# Fitting a nanobody to bacterial excinuclease ABC subunit A

An isoleucine on a helix sat at the heart of this site, with charged residues nearby and a partly greasy loop alongside. The target was bacterial excinuclease ABC subunit A, possibly just one domain of it, and the binder was a 119-residue nanobody. All structures and binding outcomes here came from computer prediction, not measurement.

Target sequence: MTLLTYVVTIPMIESFKCADTEALHEGKRIARFVNIERVALRKLRQLEIAVRLEDLRIPPQNRLELLKGRRRGQYSIRINDQWRLCFVWKDGAAFDIEIVDYHS

Starting nanobody: QVQLVESGGGLVQAGGSLRLSCAASGSISNIRFMGWYRQAPGKQRELVATIFKDGDLDYADSVKGRFTISRDNAKNTVYLQMNSLKPEDTAVYYCRHGIRLGGGFYNYWGQGTQVTVSS

A model of the two together, with the target as the first chain:
């Protein structure tokens, strides 16, 4: 409620789990992501501008999902049938952001 | 210390137009995006439009074709041209700047400007 509250806000993206994912977000060309580059960057930007988790249900093709098993506690949004953007959502921010190959 | 100040809100008849401006009161570096969000009474804040550093644009479906976001990078100022306004557009409109600083991402938010669209 003071001036300090005004100039310092909660981060929207806190950390990346994957150096390649971070480099893509910074605008670098990443060889293993070349075929998904445009869509992956768009999804990272959707994560960046979100103000609440529910914003990521738009568009519906994101298929926002709370993951189970070894990724319990993580959410994902879909890049395509093979690739997902995975992250932890906590206190209005995304942590441990990673582009993951879900083709098993 | 930085404040974002919105201006250009007001009362307008349906079908009318308004242009919102948002200017920084201090120095901001490393801006990744600037954007507009809105919050109607009793509703949650929603994204309206975003412009990224490279010029890429994102609009909420409800405003596409009617609203245009633009910017003046020299002044770190972002604008929202709102045409064909509807009563559903009535809300407080908030400016946001997304910043990369060190290893983190941060936001500056404005205090908001009221837009009221009468039927």
């Amino acid at each position: 409620m003071t001036l300090l509250t005004y100039v310092v806000t909660i981060p929207m993206i806190e950390s990346f789990k994957c150096a390649d994912t971070e480099a893509l977000h910074e605008g670098k060309r990443i060889a293993r992501f070349v075929n998904i580059e445009r869509v992956a960057l768009r999804k990272l930007r959707q994560l960046e501008i979100a103000v609440r988790l529910e914003d990521l249900r738009i568009p519906p093709q994101n298929r926002l999902e709370l993951l189970k098993g070894r990724r319990r506690g993580q959410y994902s949004i879909r890049i395509n049938d093979q690739w997902r953007l995975c992250f932890v959502w906590k206190d209005g921010a995304a942590f441990d952001i990673e582009i993951v190959d879900y083709h098993s | 210390q930085v404040q974002l100040v919105e201006s250009g809100g007001g009362l307008v008849q349906a079908g009318g137009s308004l242009r919102l401006s948002c200017a920084a009161s201090g120095s901001i570096s490393n801006i990744r995006f600037m954007g507009w969000y809105r919050q109607a009474p009793g509703k949650q804040r929603e994204l309206v439009a975003t412009i990224f550093k490279d010029g890429d644009l994102d609009y909420a479906d409800s405003v596409k074709g009617r609203f245009t976001i633009s910017r003046d990078n020299a002044k770190n100022t972002v604008y929202l041209q709102m045409n064909s306004l509807k009563p559903e557009d009535t809300a407080v409109y908030y400016c946001r700047h997304g910043i990369r600083l060190g290893g983190g991402f941060y936001n500056y938010w404005g205090q908001g400007t009221q837009v009221t669209v009468s039927s």

Residues are numbered sequentially along each chain, not by an antibody scheme. That isoleucine, the target's I49, initially met the binder's F33, Y37, L47, F52 and R96. Every swap below was made in the binder and judged against the current lead, the best design up to that point.

## Trial 1: F33Y/D56L/F105L

In CDR1, F33 rested on the target's E48 and I49. In CDR2, D56 formed a salt bridge with target R45, while F105 in CDR3 lay against target I13, F16 and H25. What these swaps produced was weaker predicted binding, so the starting design stayed.

Y33 added a hydrogen bond to the backbone of target E48, but L56 could only lean on R45, and L105 shifted to target E14 and E48. Losing a charge pair and an aromatic contact probably outweighed the gain.

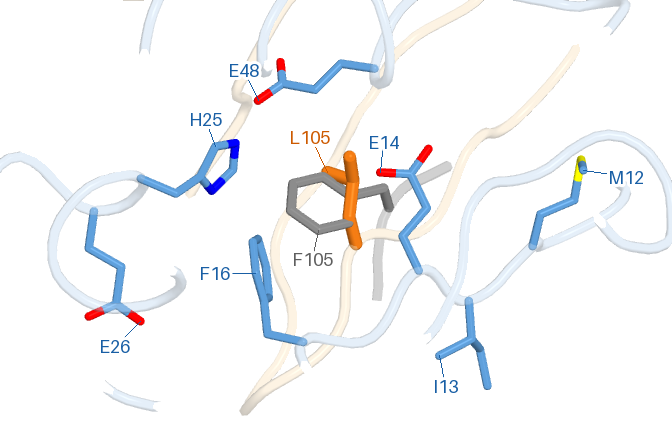
F105L is shown near target I13, E14, F16, H25 and E48, with the old side chain gray, the new one orange and target residues blue. Throughout, dashed lines are the polar contacts of just the one model drawn; the description keeps to bonds found in a majority of the models.

## Trial 2: F105Y/N107D

F105 touched the target's I13, F16 and H25, and its CDR3 neighbor N107 hydrogen-bonded to target T9 and I10 while touching M12. The pair was a predicted improvement and became the current lead.

Y105 kept the ring contacts, added hydrogen bonds to target H25 and E26, and paired its backbone with that of M12. D107 retained only the M12 contact. Tyrosine plausibly suited a spot with a greasy floor and a polar rim, although neither swap was tested alone.

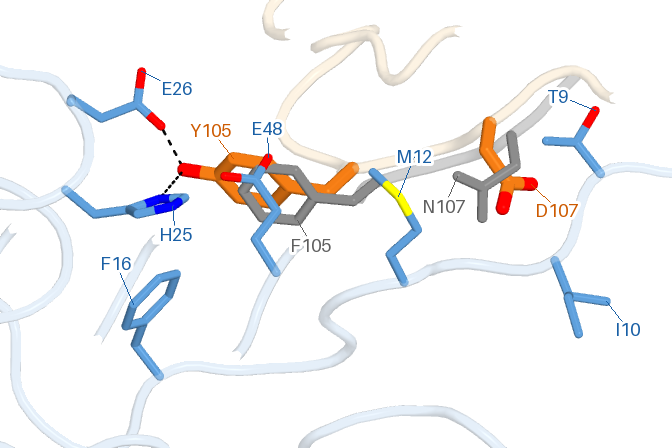
F105Y and N107D are shown with target T9, I10, M12, F16, H25 and E26.

## Trial 3: F33R/Y106M

F33 now covered the target's M12, E48 and I49, and Y106 in CDR3 lay along target T9 and P11. With these swaps, the binder was predicted to grip far worse, and both were dropped.

No reliable binding arrangement emerged, so there were no new contacts to read. Putting a charge against M12 and I49 may have been costly, as may removing the ring beside P11.

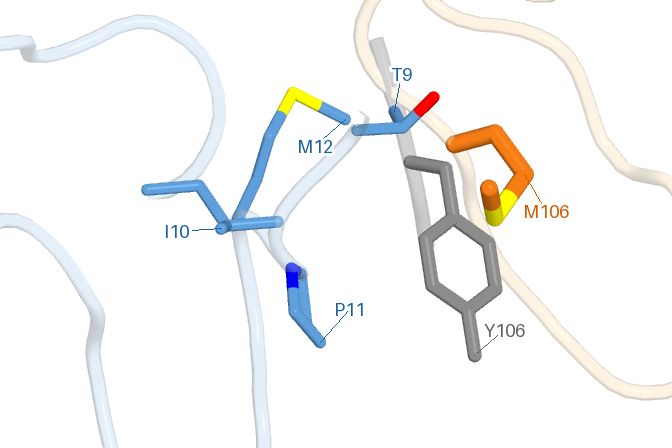
Y106M is overlaid on the earlier design's complex, near target T9, I10, P11 and M12.

## Trial 4: F52W/G98M

F52 in CDR2 sat against the target's R45 and I49, while G98 in CDR3 only grazed target M12. Enlarging both hurt predicted binding, and the current lead stood.

W52 additionally reached target E48, and M98 met M12 and E48. However, the nanobody shifted, and its R32 lost hydrogen bonds to target H25 and came close to the like-charged R45. The added bulk seemed to displace existing interactions.

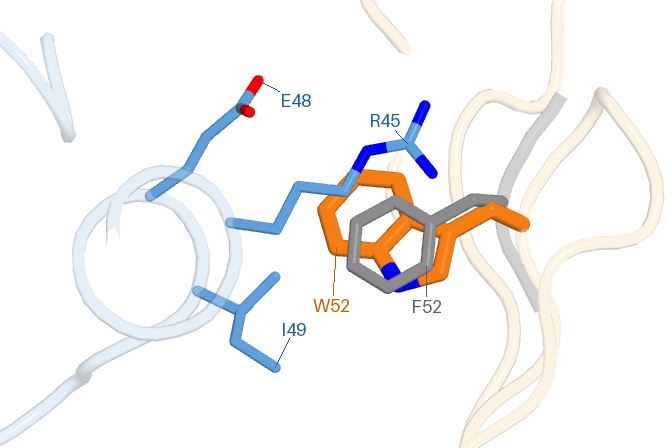
F52W is shown beside target R45, E48 and I49.

## Trial 5: L57I/D58F

In CDR2, L57 had no lasting target contact, and D58 lay against the target's I49. Predicted affinity after these swaps stood above that of the current lead, and both were carried forward.

F58 spread across target R42, R45, Q46 and I49. The backbone of I57 hydrogen-bonded to target R42, which also gained a salt bridge with the binder's D56. An aromatic ring likely suited the isoleucine and the long arginine stems better than a carboxylate had, though L57I may have contributed.

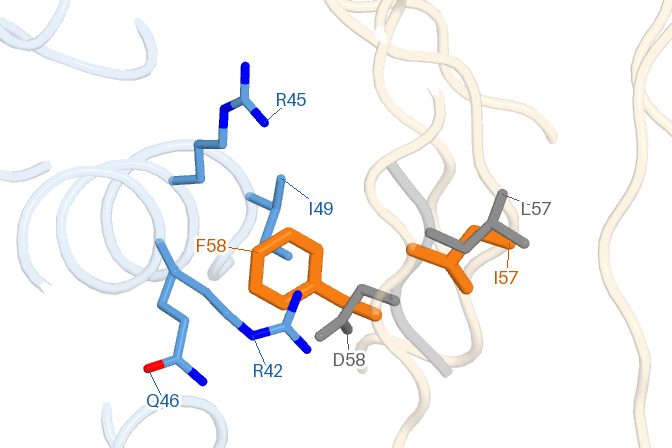
D58F and L57I are shown with target R42, R45, Q46 and I49.

## Trial 6: F33M/T50R

F33 touched the target's M12, E48 and I49, and T50 in CDR2 also touched I49. What this pair produced was much weaker predicted binding, and it was discarded.

The complex could not be modelled with confidence. A long, charged arginine may have crowded target I49, and flexible methionine may have been a poor substitute for the flat ring.

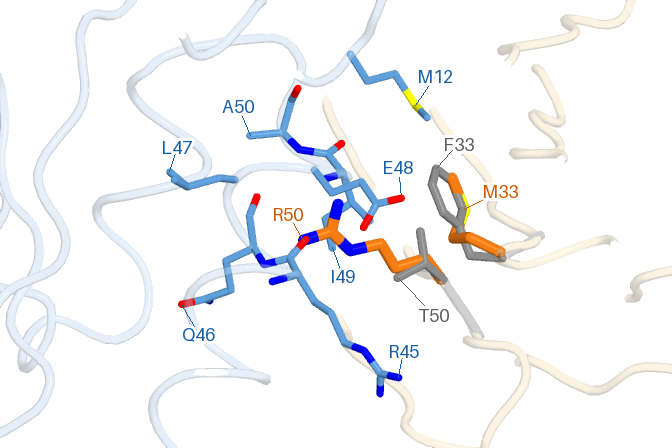
F33M and T50R are overlaid on the earlier design's complex, near target M12, R45, E48 and I49.

## Trial 7: F52I/F58W

F52 contacted the target's R45, E48 and I49, and F58 contacted R42, R45, Q46 and I49. Replacing them brought a large predicted regression from the current lead, which was retained.

The prediction settled on no trustworthy placement. Both replacements were hydrophobic, so shape may have been the problem: isoleucine is branched and tryptophan is broader than phenylalanine.

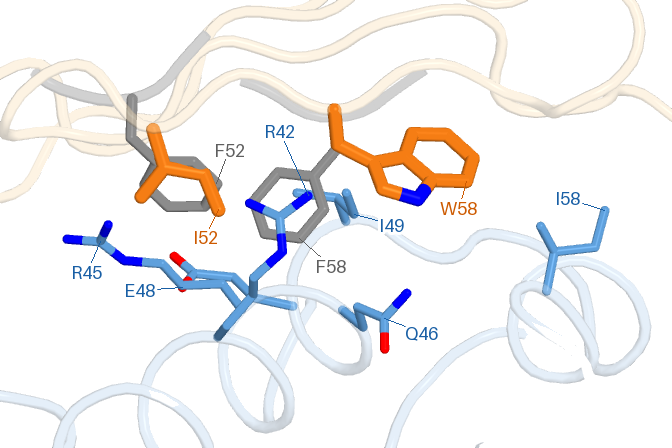
F58W and F52I are overlaid on the earlier design's complex, near target R42, R45, Q46, E48 and I49.

## Trial 8: Y105R/Y108L

Y105 touched the target's M12, I13, H25 and E48 and hydrogen-bonded to H25 and E26. Y108, also in CDR3, rested on target Y6. With these swaps, the binder's predicted grip was about the same, so the current lead remained.

R105 preserved the backbone pairing with target M12 and hydrogen-bonded to the backbone of E48, while L108 merely brushed target V7 and V8. Tyrosine was apparently not essential at 105, perhaps because arginine also combines a nonpolar stem with a hydrogen-bonding tip.

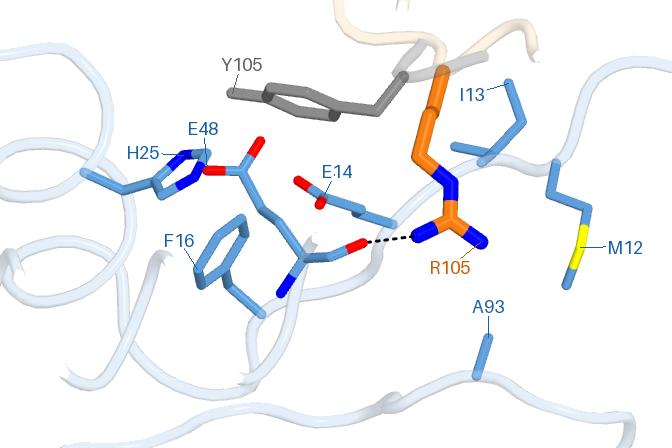
Y105R is shown among target M12, I13, F16, H25 and E48.

## Trial 9: T50W/Y106M

T50 touched the target's I49, and Y106 lay on target P11. These swaps badly hurt predicted binding and were not kept.

W50 still met I49, but M106 moved to target T9. The binder also lost the hydrogen bond from I57 to target R42 and the salt bridge from its framework E46 to target R52. Tryptophan may have been too large for threonine's space, though Y106M could share the blame.

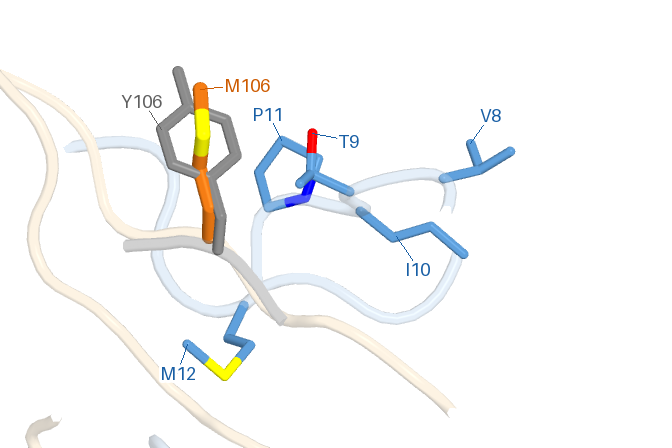
Y106M is shown beside the target stretch from V8 to M12.

## Trial 10: D54T/D56N

Both CDR2 aspartates formed salt bridges with the target's R45, and D56 also paired with target R42. Predicted affinity after the swaps stood far below that of the current lead, so the aspartates stayed.

No dependable complex was obtained. Threonine and asparagine are small and polar but neutral, which suggested that the target's arginines needed negative charge and not just hydrogen-bonding partners.

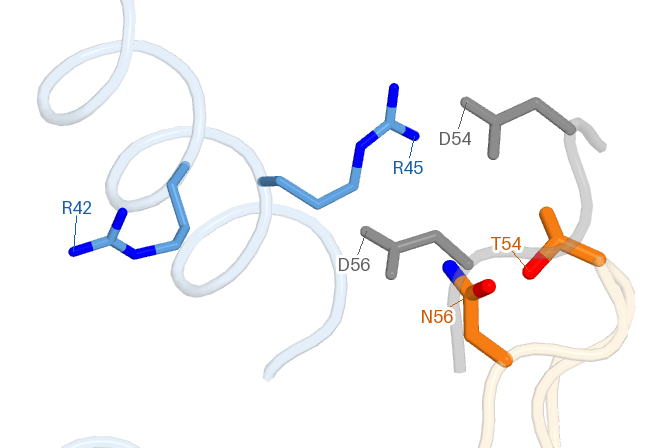
D56N and D54T are overlaid near target R42 and R45.

## Trial 11: F58V/Y106M

F58 spanned the target's R42, R45, Q46 and I49, while Y106 touched target P11. What these swaps produced was weaker predicted binding, leaving the current lead in place.

V58 reached only I49, M106 scarcely met target M12, and the binder's D56 lost its bridge to R42. Valine was probably too short to cover the helix face. Still, Y106M had appeared only in losing variants, so the cost could not be assigned to either swap.

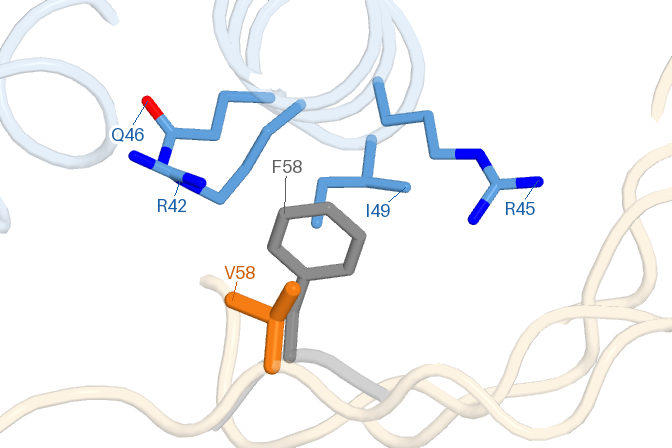
F58V is shown with target R42, R45, Q46 and I49.

## Trial 12: R32H/D54R

R32 in CDR1 hydrogen-bonded to the target's H25 and formed a salt bridge with E48, though it lay near the positive R45. D54 paired with that same target arginine. The swaps were a predicted regression and were set aside.

H32 made only a hydrogen bond to target E48, and R54 found no stable partner. Removing both salt bridges, and placing a positive charge opposite R45, likely explained the decline.

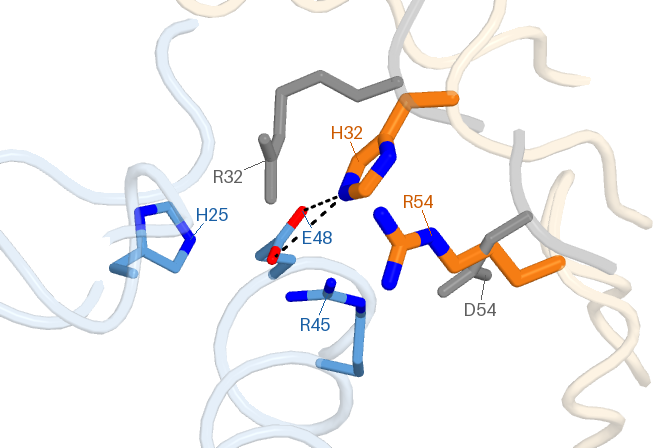
R32H and D54R are shown with target H25, R45 and E48.

## Trial 13: R32Y/R96L

R32 engaged the target's H25 and E48, while R96 in CDR3 touched target M12 and hydrogen-bonded to the backbone of I49. With these swaps, the binder was predicted to grip worse, and neither was adopted.

Y32 rested on E48 without a salt bridge, and L96 hardly reached M12. The binder's R100 also lost its bridge to target E26. Weaker pairing with the target's glutamates was a plausible cause.

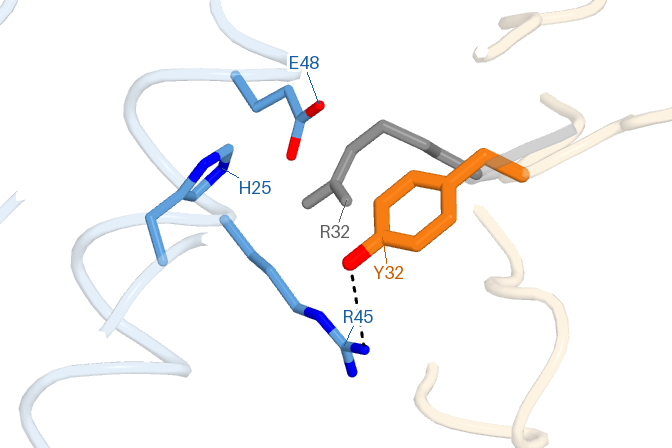
R32Y is shown near target H25, R45 and E48.

## Trial 14: R96T/I99E/D107P

All three positions lay in CDR3. R96 contacted the target's M12 and I49 backbone, I99 grazed M12, and D107 rested against it. The swaps helped predicted binding, and this variant became the current lead.

Neither T96 nor E99 held a consistent target contact, but P107 nestled against target P11 and M12. The binder's R32 gained a salt bridge to target E26 and moved clear of R45, while R100 bridged to target E22. Proline may have suited the nonpolar patch and steadied the loop, though no swap was isolated. Since R96 proved dispensable here, R32Y became the likelier culprit in trial 13.

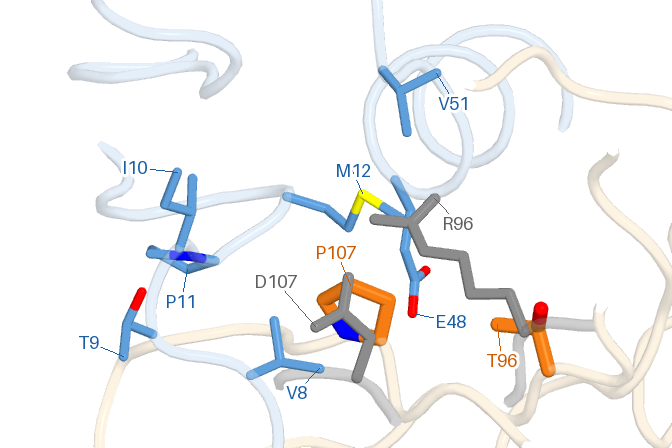
D107P and R96T are shown with target I10, P11, M12, E48 and V51.

## Trial 15: R32H/Y105M

R32 now bridged the target's E26 and E48 and hydrogen-bonded to H25. Y105 touched target I13, F16 and E48 and hydrogen-bonded to H25 and E26. Predicted affinity after the swaps stood below that of the current lead, which was kept.

H32 had no persistent contact. M105 maintained backbone pairing with target M12 and I13 but lost F16, H25 and E26. Stripping both positions of their polar links to that part of the target probably caused the drop.

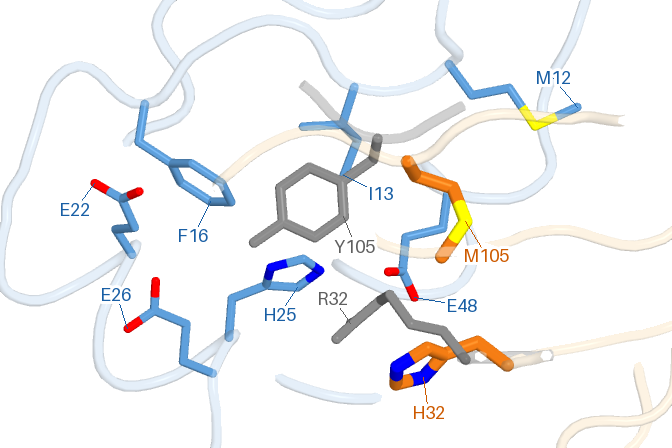
Y105M and R32H are shown with target M12, I13, F16, H25, E26 and E48.

## Trial 16: R32K/I57Y

R32 linked the target's H25, E26 and E48, while I57 hydrogen-bonded through its backbone to target R42. What this pair produced was weaker predicted binding, and it was not retained.

Y57 preserved the backbone bond, but K32 held only E48. Lysine kept the charge yet lacked arginine's broad, forked tip, which may have been needed to reach several partners. An effect of I57Y could not be excluded.

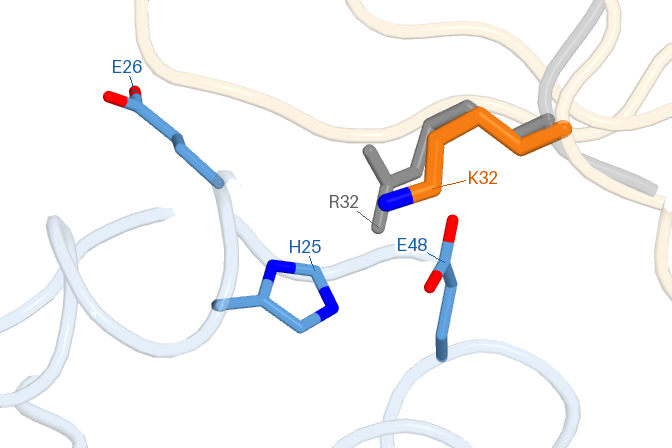
R32K is shown beside target H25, E26 and E48.

## The final design and what the target wanted

The best design came from trial 14 and differed from the start by L57I/D58F/R96T/I99E/F105Y/N107P. It was predicted to bind far better than the starting nanobody, with a confidently modelled interface.

Final nanobody: QVQLVESGGGLVQAGGSLRLSCAASGSISNIRFMGWYRQAPGKQRELVATIFKDGDIFYADSVKGRFTISRDNAKNTVYLQMNSLKPEDTAVYYCTHGERLGGGYYPYWGQGTQVTVSS

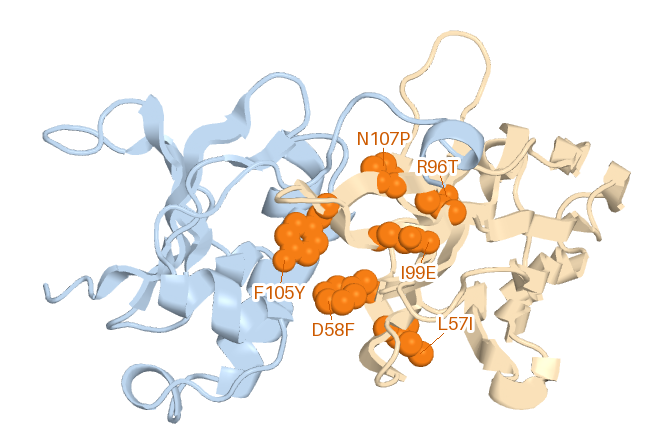
The whole final complex is shown with the target pale blue, the binder pale orange and the side chains that differ from the start as orange spheres.

The predictions favored a close-fitting hydrophobic collar around the target's I49, formed by the binder's F33, F52 and F58, with framework Y37 and L47 alongside and a small threonine at 50. Beside it, they favored matched charges: binder D54 and D56 facing the target's arginines R42 and R45, and binder R32 and R100 facing its glutamates E22, E26 and E48.

In CDR3, the predictions favored a side chain at 105 that could both make nonpolar contact and hydrogen-bond, with tyrosine carried forward and arginine tolerated. Y106 and P107 covered the target's P11 and M12, while positions 96 and 99 needed no direct contact.

Because swaps always came in groups, the warnings are inferences. The predictions disfavored bulky residues at binder position 50, resizing the phenylalanines around target I49, removing negative charge from 54 or 56, replacing R32 even with lysine, and putting methionine at 106.